Engineer: A surface that mixes oily side chains with charged and polar groups poses a chemical problem: a binder has to cover the oily parts without stripping the polar ones of water and leaving them unpaired. Our target is a LytTr DNA-binding domain protein from Paenibacillaceae.

Its sequence is: MKENYEIFGVKVVGEKEYGEHEFFSIEDIYFIDIWSPKKNYHVPRIHTKDGTYTVPLTLEAFKKGFSCFSHFVQLDNGNLVNIKQIERVVETAYATTVHFKNCKESANVSRNKKHIITHILDRDRRPK

The starting minibinder, 64 residues long, is: QSGIFYFSLSPLSLKSLQRALRITKKQAKRLSKIIKDENLREFYQDIVDNYVEIVKLKEEELAQ

A model of the two together, with the target as the first chain:
Amino acid sequence: MKENYEIFGVKVVGEKEYGEHEFFSIEDIYFIDIWSPKKNYHVPRIHTKDGTYTVPLTLEAFKKGFSCFSHFVQLDNGNLVNIKQIERVVETAYATTVHFKNCKESANVSRNKKHIITHILDRDRRPK
Amino acid sequence: QSGIFYFSLSPLSLKSLQRALRITKKQAKRLSKIIKDENLREFYQDIVDNYVEIVKLKEEELAQ
Repeated sequence: MKENYEIFGVKVVGEKEYGEHEFFSIEDIYFIDIWSPKKNYHVPRIHTKDGTYTVPLTLEAFKKGFSCFSHFVQLDNGNLVNIKQIERVVETAYATTVHFKNCKESANVSRNKKHIITHILDRDRRPK
Repeated sequence: QSGIFYFSLSPLSLKSLQRALRITKKQAKRLSKIIKDENLREFYQDIVDNYVEIVKLKEEELAQ
């Protein structure tokens, strides 16, 4: 399925600072997580090639709406990850994270989801 | 209750989108096209409905 769909969101420029409404492409999304800028207020944070956005939805609404895309996968309770965009996996004794090109933010991978990313990275990167 | 809410949120015209969201005419036109997409129609409509509610609540706050 093509990823040429757009979302109308609000740019996040600081912790409580929002920019303009902008269209961004679903195919440019790295991952979505949950951000709580204040108590009992959970806002989706959509990390993309062009920066971070939010929309007035829940992560569950994204999971439901994006169910038509096979490459958006929940890797942890608090995220939805575009596995086509994963550049690198970092594994320590206590945590596994996936990382994206030119992006400071990373997405967590729960223990029971590791098999999803291992298959991707074994195919693409490993000489030794 | 849901009937009243549904009636208030019936499909928005281009001009209604522009006013409700405080966005430009070009943005409203582009948005009106993407919310008609069959695959993501419900997803897009939820976004628009929630934006409209946020603007409504903000306007009510400022009127006090």

Analyst: Every structure and binding effect here comes from a computational prediction, not a measurement. Each design mutates the template, meaning the best binder so far, and is compared with it. The starting binder has no reliable placement on the target, so its contacts are unknown.

Engineer: Take p.Gln27Glu in helix 2, p.Asp37Glu in a loop and p.Leu40Tyr in helix 3. Does this variant lose affinity?

Analyst: Yes, predicted affinity is lost. Its placement is also uncertain, and no single mutation can be blamed.

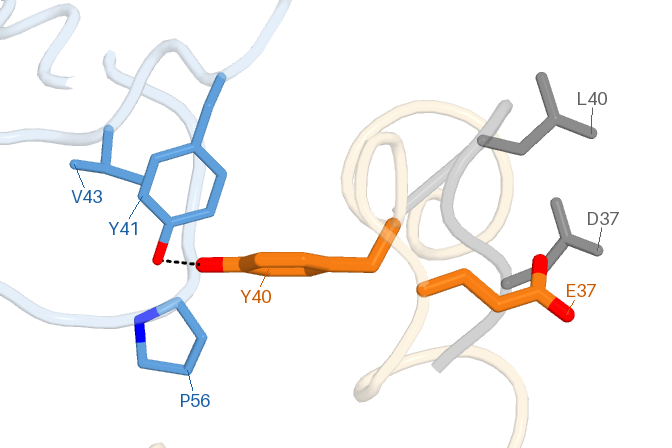
Superposed binders at p.Leu40Tyr and p.Asp37Glu, with old side chains gray, new ones orange, and target Tyr41, Val43 and Pro56 blue. Each close-up shows one of several predicted models, with close polar atoms joined by dashes; the text goes by what most predictions agree on, which may be fewer bonds.

Engineer: Tell me whether p.Leu31Ile in helix 2, with p.Leu40Trp and p.Ile47Tyr in helix 3, leaves binding better or worse.

Analyst: Worse, by prediction. The design gains two large aromatic side chains but still finds no definite position.

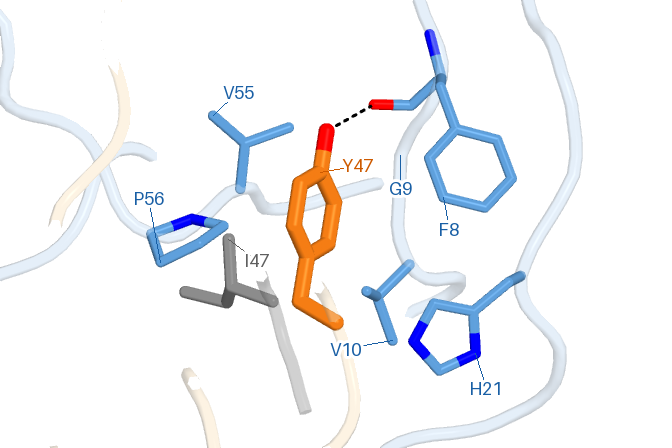
Superposed binders at p.Ile47Tyr, with target Phe8, Val10, His21 and Pro56.

Engineer: True or false: p.Tyr51Lys, in helix 3, makes a weaker binder.

Analyst: True, it is predicted to be weaker. A flexible, positive side chain replaces a ring, but there are no dependable contacts to explain the decline.

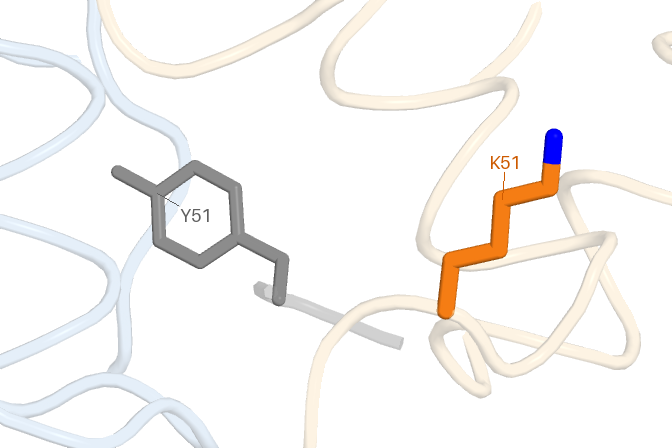
Superposed binders at p.Tyr51Lys, with no target residue near enough to draw.

Engineer: How would you characterise the impact of p.Leu40Phe, in helix 3, on the bound state?

Analyst: The modelled bound state is destabilised, and its geometry stays unresolved. Every aromatic replacement of binder Leu40 accompanies a decline, though only this one is isolated.

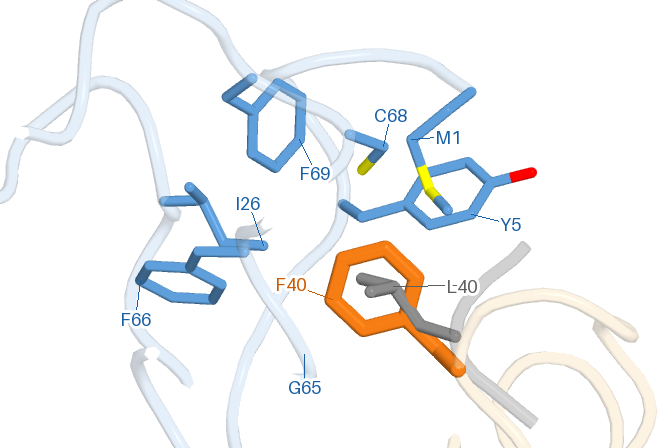
The p.Leu40Phe site, with target Tyr5, Phe66, Cys68 and Phe69.

Engineer: If we introduce p.Phe43Tyr in helix 3, should we expect improvement?

Analyst: No, expect a decline. The added hydroxyl could be costly to bury, but without a credible pose that is conjecture.

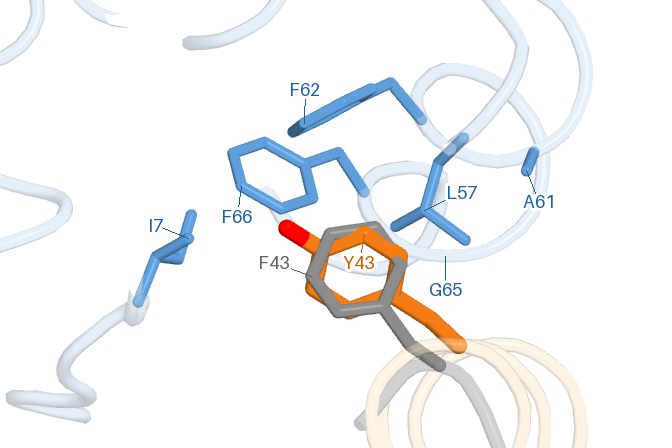
The p.Phe43Tyr site, with target Ile7, Leu57, Phe62 and Phe66.

Engineer: Would the loop mutation p.Asp37Glu alone be a gain or a loss?

Analyst: Neither one; predicted binding is about the same. Binder Glu37 keeps the negative charge, reaches slightly farther and rests against target Tyr5. That brings no evident benefit, so the starting binder remains the template.

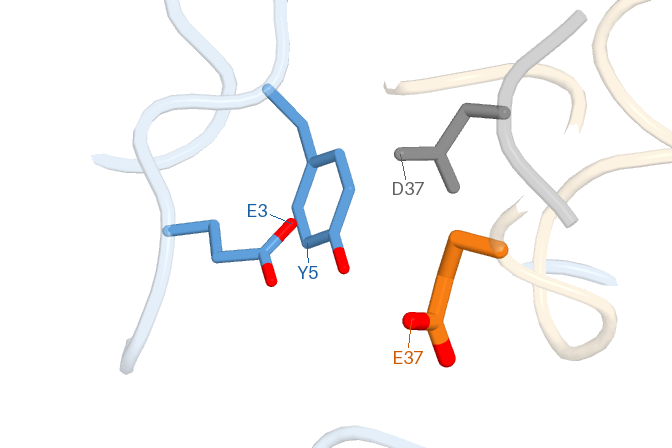
The p.Asp37Glu site, with target Glu3 and Tyr5.

Engineer: Does the helix 3 combination of p.Asp49Glu, p.Val52Glu and p.Glu61Lys lose affinity?

Analyst: Yes, computed affinity falls. The charge along the helix changes, but the placement is too uncertain to tie this to any target residue.

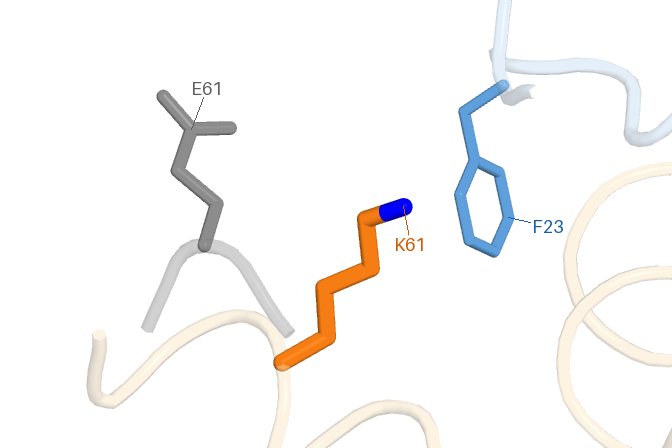
Superposed binders at p.Glu61Lys, with target Phe23.

Engineer: Is binding better or worse with p.Ile47Phe in helix 3?

Analyst: Worse in the prediction. A rigid ring may fit less well than branched isoleucine, but no trustworthy pose confirms that.

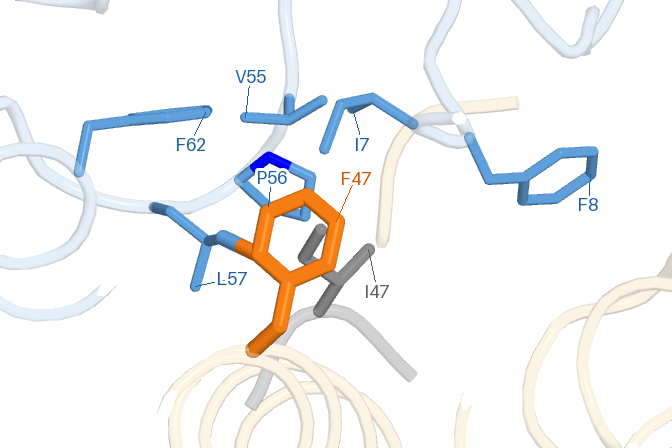
The p.Ile47Phe site, with target Ile7, Phe8, Pro56, Leu57 and Phe62.

Engineer: True or false: p.Arg30Glu in helix 2, plus p.Tyr44Pro and p.Ile47Val in helix 3, weakens binding.

Analyst: True, modelled binding weakens, again without a settled position. Proline lacks the backbone hydrogen that a helix uses for bonding and may distort helix 3, although the other mutations could also matter.

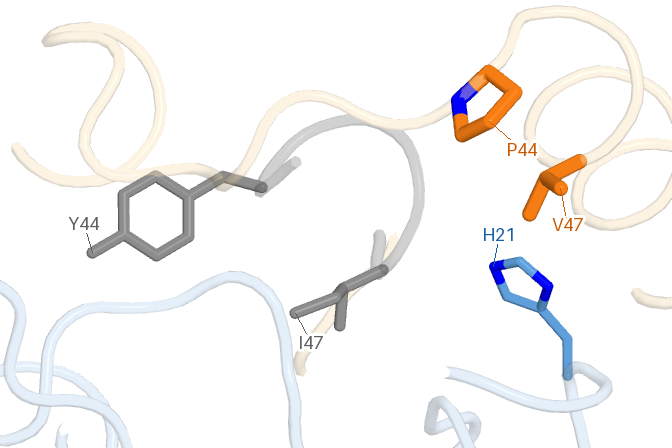
Superposed binders at p.Ile47Val and p.Tyr44Pro, with target His21.

Engineer: What does p.Phe43Val, in helix 3, do to the bound state?

Analyst: It is predicted to destabilise it, and the placement remains doubtful. Since valine and tyrosine both fall short, binder position 43 may need a side chain that is both large and wholly nonpolar.

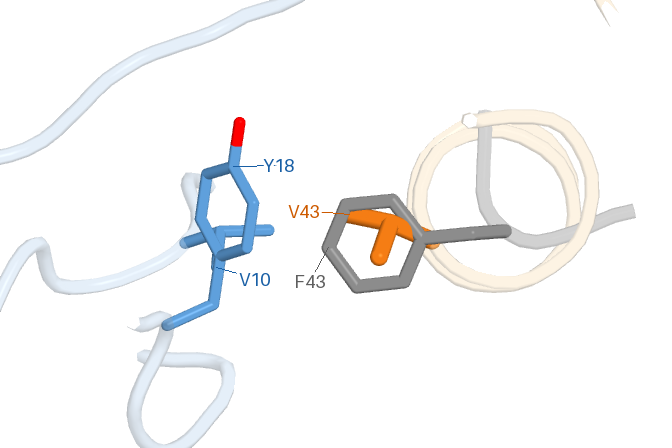
Superposed binders at p.Phe43Val, with target Val10 and Tyr18.

Engineer: Should we expect the binder to improve with p.Tyr44His in helix 3?

Analyst: Yes, improvement is expected, and this design becomes the template. It takes a definite position, with binder His44 hydrogen bonding to the backbone of target Glu6 and lying against target Ile7. The compact polar ring plausibly suits a strand that offers a backbone partner beside an oily side chain.

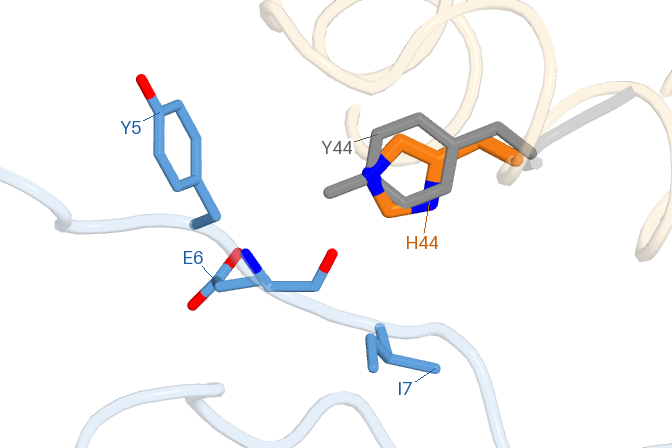
The p.Tyr44His site, with target Tyr5, Glu6 and Ile7.

Engineer: In helix 3 of this template, Phe43 nestles among target Ile7, Leu57, Phe62 and Phe66. Binder Tyr51 hydrogen bonds to the backbone of target Phe8 and contacts target Phe8, Val10, His21 and Pro56, while binder Ile54 also meets that proline. Would p.Phe43Lys, p.Tyr51Leu and p.Ile54Phe together be a gain or a loss?

Analyst: A large predicted loss, and the defined pose disappears. Putting a charged lysine into an oily pocket is a likely cause, though the three mutations are not separated.

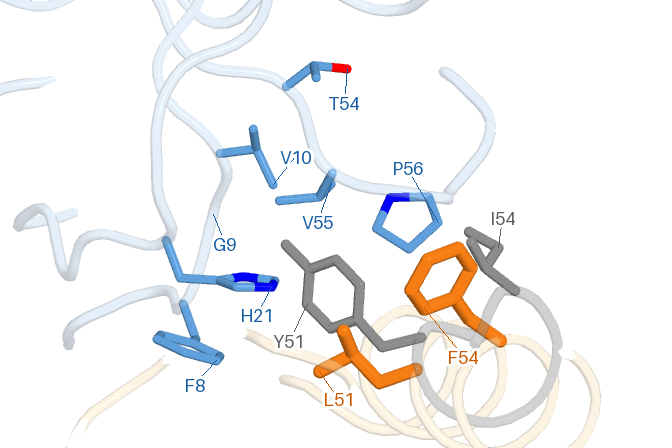
The p.Tyr51Leu and p.Ile54Phe sites overlaid on the template's pose, with target Phe8, Val10, His21 and Pro56.

Engineer: The mutation p.Tyr51Ser replaces that same tyrosine, which spans target Phe8, Val10, His21 and Pro56. Does this variant lose affinity?

Analyst: No, it gains predicted affinity and becomes the template, keeping His44. Binder Ser51 only grazes target Phe8, His21 and Pro56. Elsewhere, binder Leu21 and Ile47 take over from binder Gln27 against target Phe8, and binder His44 leaves target Ile7. A small side chain may let its neighbours settle around the target ring, which the long lysine tried earlier might not allow.

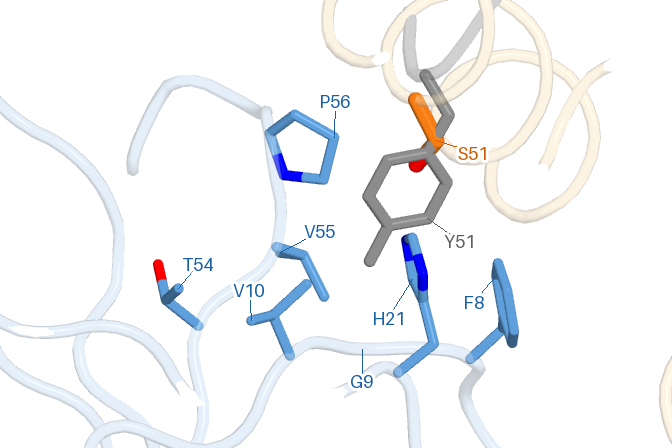
The p.Tyr51Ser site, with target Phe8, Val10, His21 and Pro56.

Engineer: Binder Asn50, in helix 3, sits against target Pro56 and hydrogen bonds to its backbone. Tell me whether p.Asn50Asp leaves binding better or worse.

Analyst: Far worse, as computed, with no reliable placement left. The backbone of a proline can only accept a hydrogen bond, through its carbonyl. Asparagine can donate one, whereas aspartate has nearly the same shape but would probably face that oxygen with a negative charge and no donor.

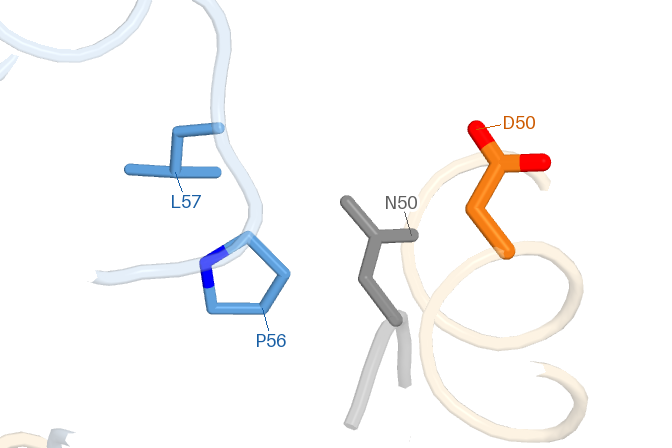
The p.Asn50Asp site overlaid on the template's pose, with target Pro56 and Leu57.

Engineer: The binder's loop residue Asp37 touches and hydrogen bonds to target Tyr5. In helix 3, Asp46 brushes target Leu57 and Asn50 bonds to target Pro56. True or false: combining p.Asp37Tyr, p.Asp46Glu and p.Asn50Gln makes a weaker binder.

Analyst: True, it is predicted to be much weaker, and its position becomes uncertain. Glutamine keeps the amide but may hold it too far out for the backbone bond. Either of the other mutations could also be responsible.

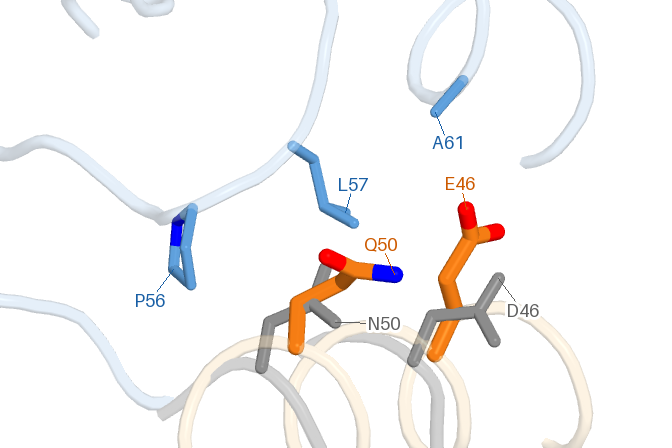
The p.Asn50Gln and p.Asp46Glu sites, with target Pro56, Leu57 and Ala61.

Engineer: Binder Phe7, in helix 1, makes no lasting contact with the target. How would you characterise the impact of p.Phe7Glu?

Analyst: The modelled bound state is destabilised, so the template stands. Binder Glu7 finds no consistent partner either. Binder Gln27 returns to target Phe8 as binder Leu21 and Ile47 leave it, and binder Phe43 loses touch with target Gly65. The effect seems indirect, perhaps through the way the binder's helices fit together.

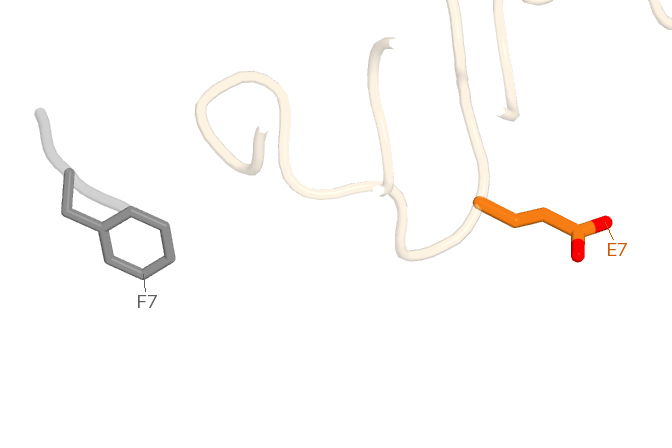
Superposed binders at p.Phe7Glu, with no target residue near enough to draw.

Engineer: Like Phe7, binder Thr24 in helix 2 has no persistent target contact, and His44 in helix 3 now only skims target Glu6. If we introduce p.Phe7Glu, p.Thr24Val and p.His44Tyr, should we expect improvement?

Analyst: Yes, a large improvement is expected, making this the template. The pose shifts. Binder Glu7 forms a salt bridge with target Lys38 and leans on target Tyr41, while binder Val24 meets target Phe8. The restored binder Tyr44 lies against target Glu6 and hydrogen bonds to its backbone. Binder Phe5 also gains contact with target Pro56, Leu57 and Thr58. In exchange, binder Leu21 leaves target Phe8, binder Gln27 leaves target Phe23, and binder Arg30 gives up its salt bridge to target Glu6.

Valine swaps threonine's hydroxyl for a methyl, which should suit an aromatic neighbour, but no mutation can take the credit alone. Glu7 hurts by itself, and Tyr44 trails histidine in the starting binder, so their value probably depends on the surrounding sequence and the pose.

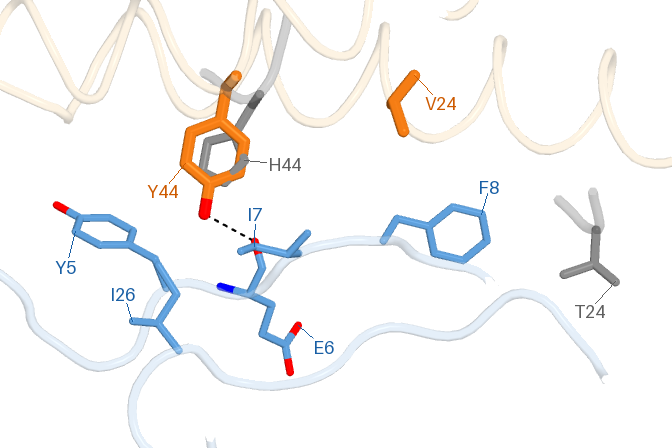
The p.His44Tyr and p.Thr24Val sites, with target Tyr5, Glu6, Ile7, Phe8 and Ile26.

Engineer: Which design is best overall?

Analyst: That last one, which is predicted to bind far better than the start and has a confidently modelled interface. It carries p.Phe7Glu, p.Thr24Val and p.Tyr51Ser, with position 44 back at its original tyrosine.

Its sequence is: QSGIFYESLSPLSLKSLQRALRIVKKQAKRLSKIIKDENLREFYQDIVDNSVEIVKLKEEELAQ

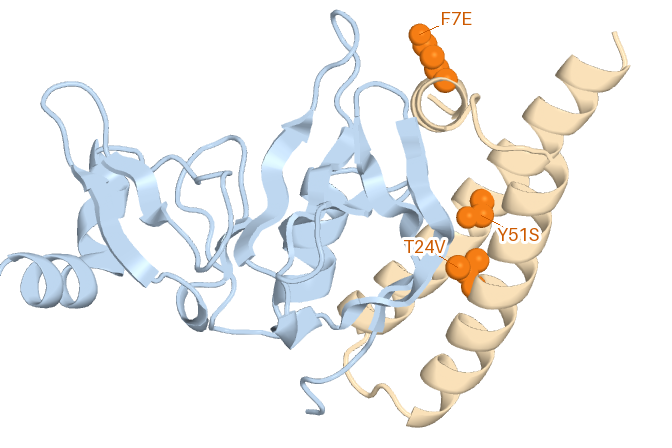
The whole final complex, with the target pale blue, the binder pale orange and side chains that differ from the start as orange spheres.

Engineer: What does this target want from a binder?

Analyst: The predictions favor nonpolar packing flanked by well-placed polar bonds. In helix 3, binder Phe43 fills the pocket lined by target Ile7, Leu57, Ala61, Phe62, Gly65 and Phe66. Aliphatic side chains lie on either side, with binder Leu40 against target Tyr5, Cys68 and Phe69, and binder Ile47 against target Leu57. In helix 2, binder Ala20, Ile23 and Val24 cover target Phe8, while Phe5 in helix 1 covers the target loop around Pro56.

For polar contacts, they favor a short, neutral donor at binder position 50 for the backbone of target Pro56, and a ring at position 44 that can hydrogen bond to the backbone of target Glu6. In the final pose, binder Glu7 and Glu42 pair with target Lys38 and Lys64 respectively. At binder position 51, small serine is preferred to tyrosine or lysine.

They disfavor aromatic rings at binder positions 40 and 47, a smaller or more polar residue at 43, and a negative charge at 50. Glutamate at binder position 7 is favored only in the combination where it reaches its target lysine.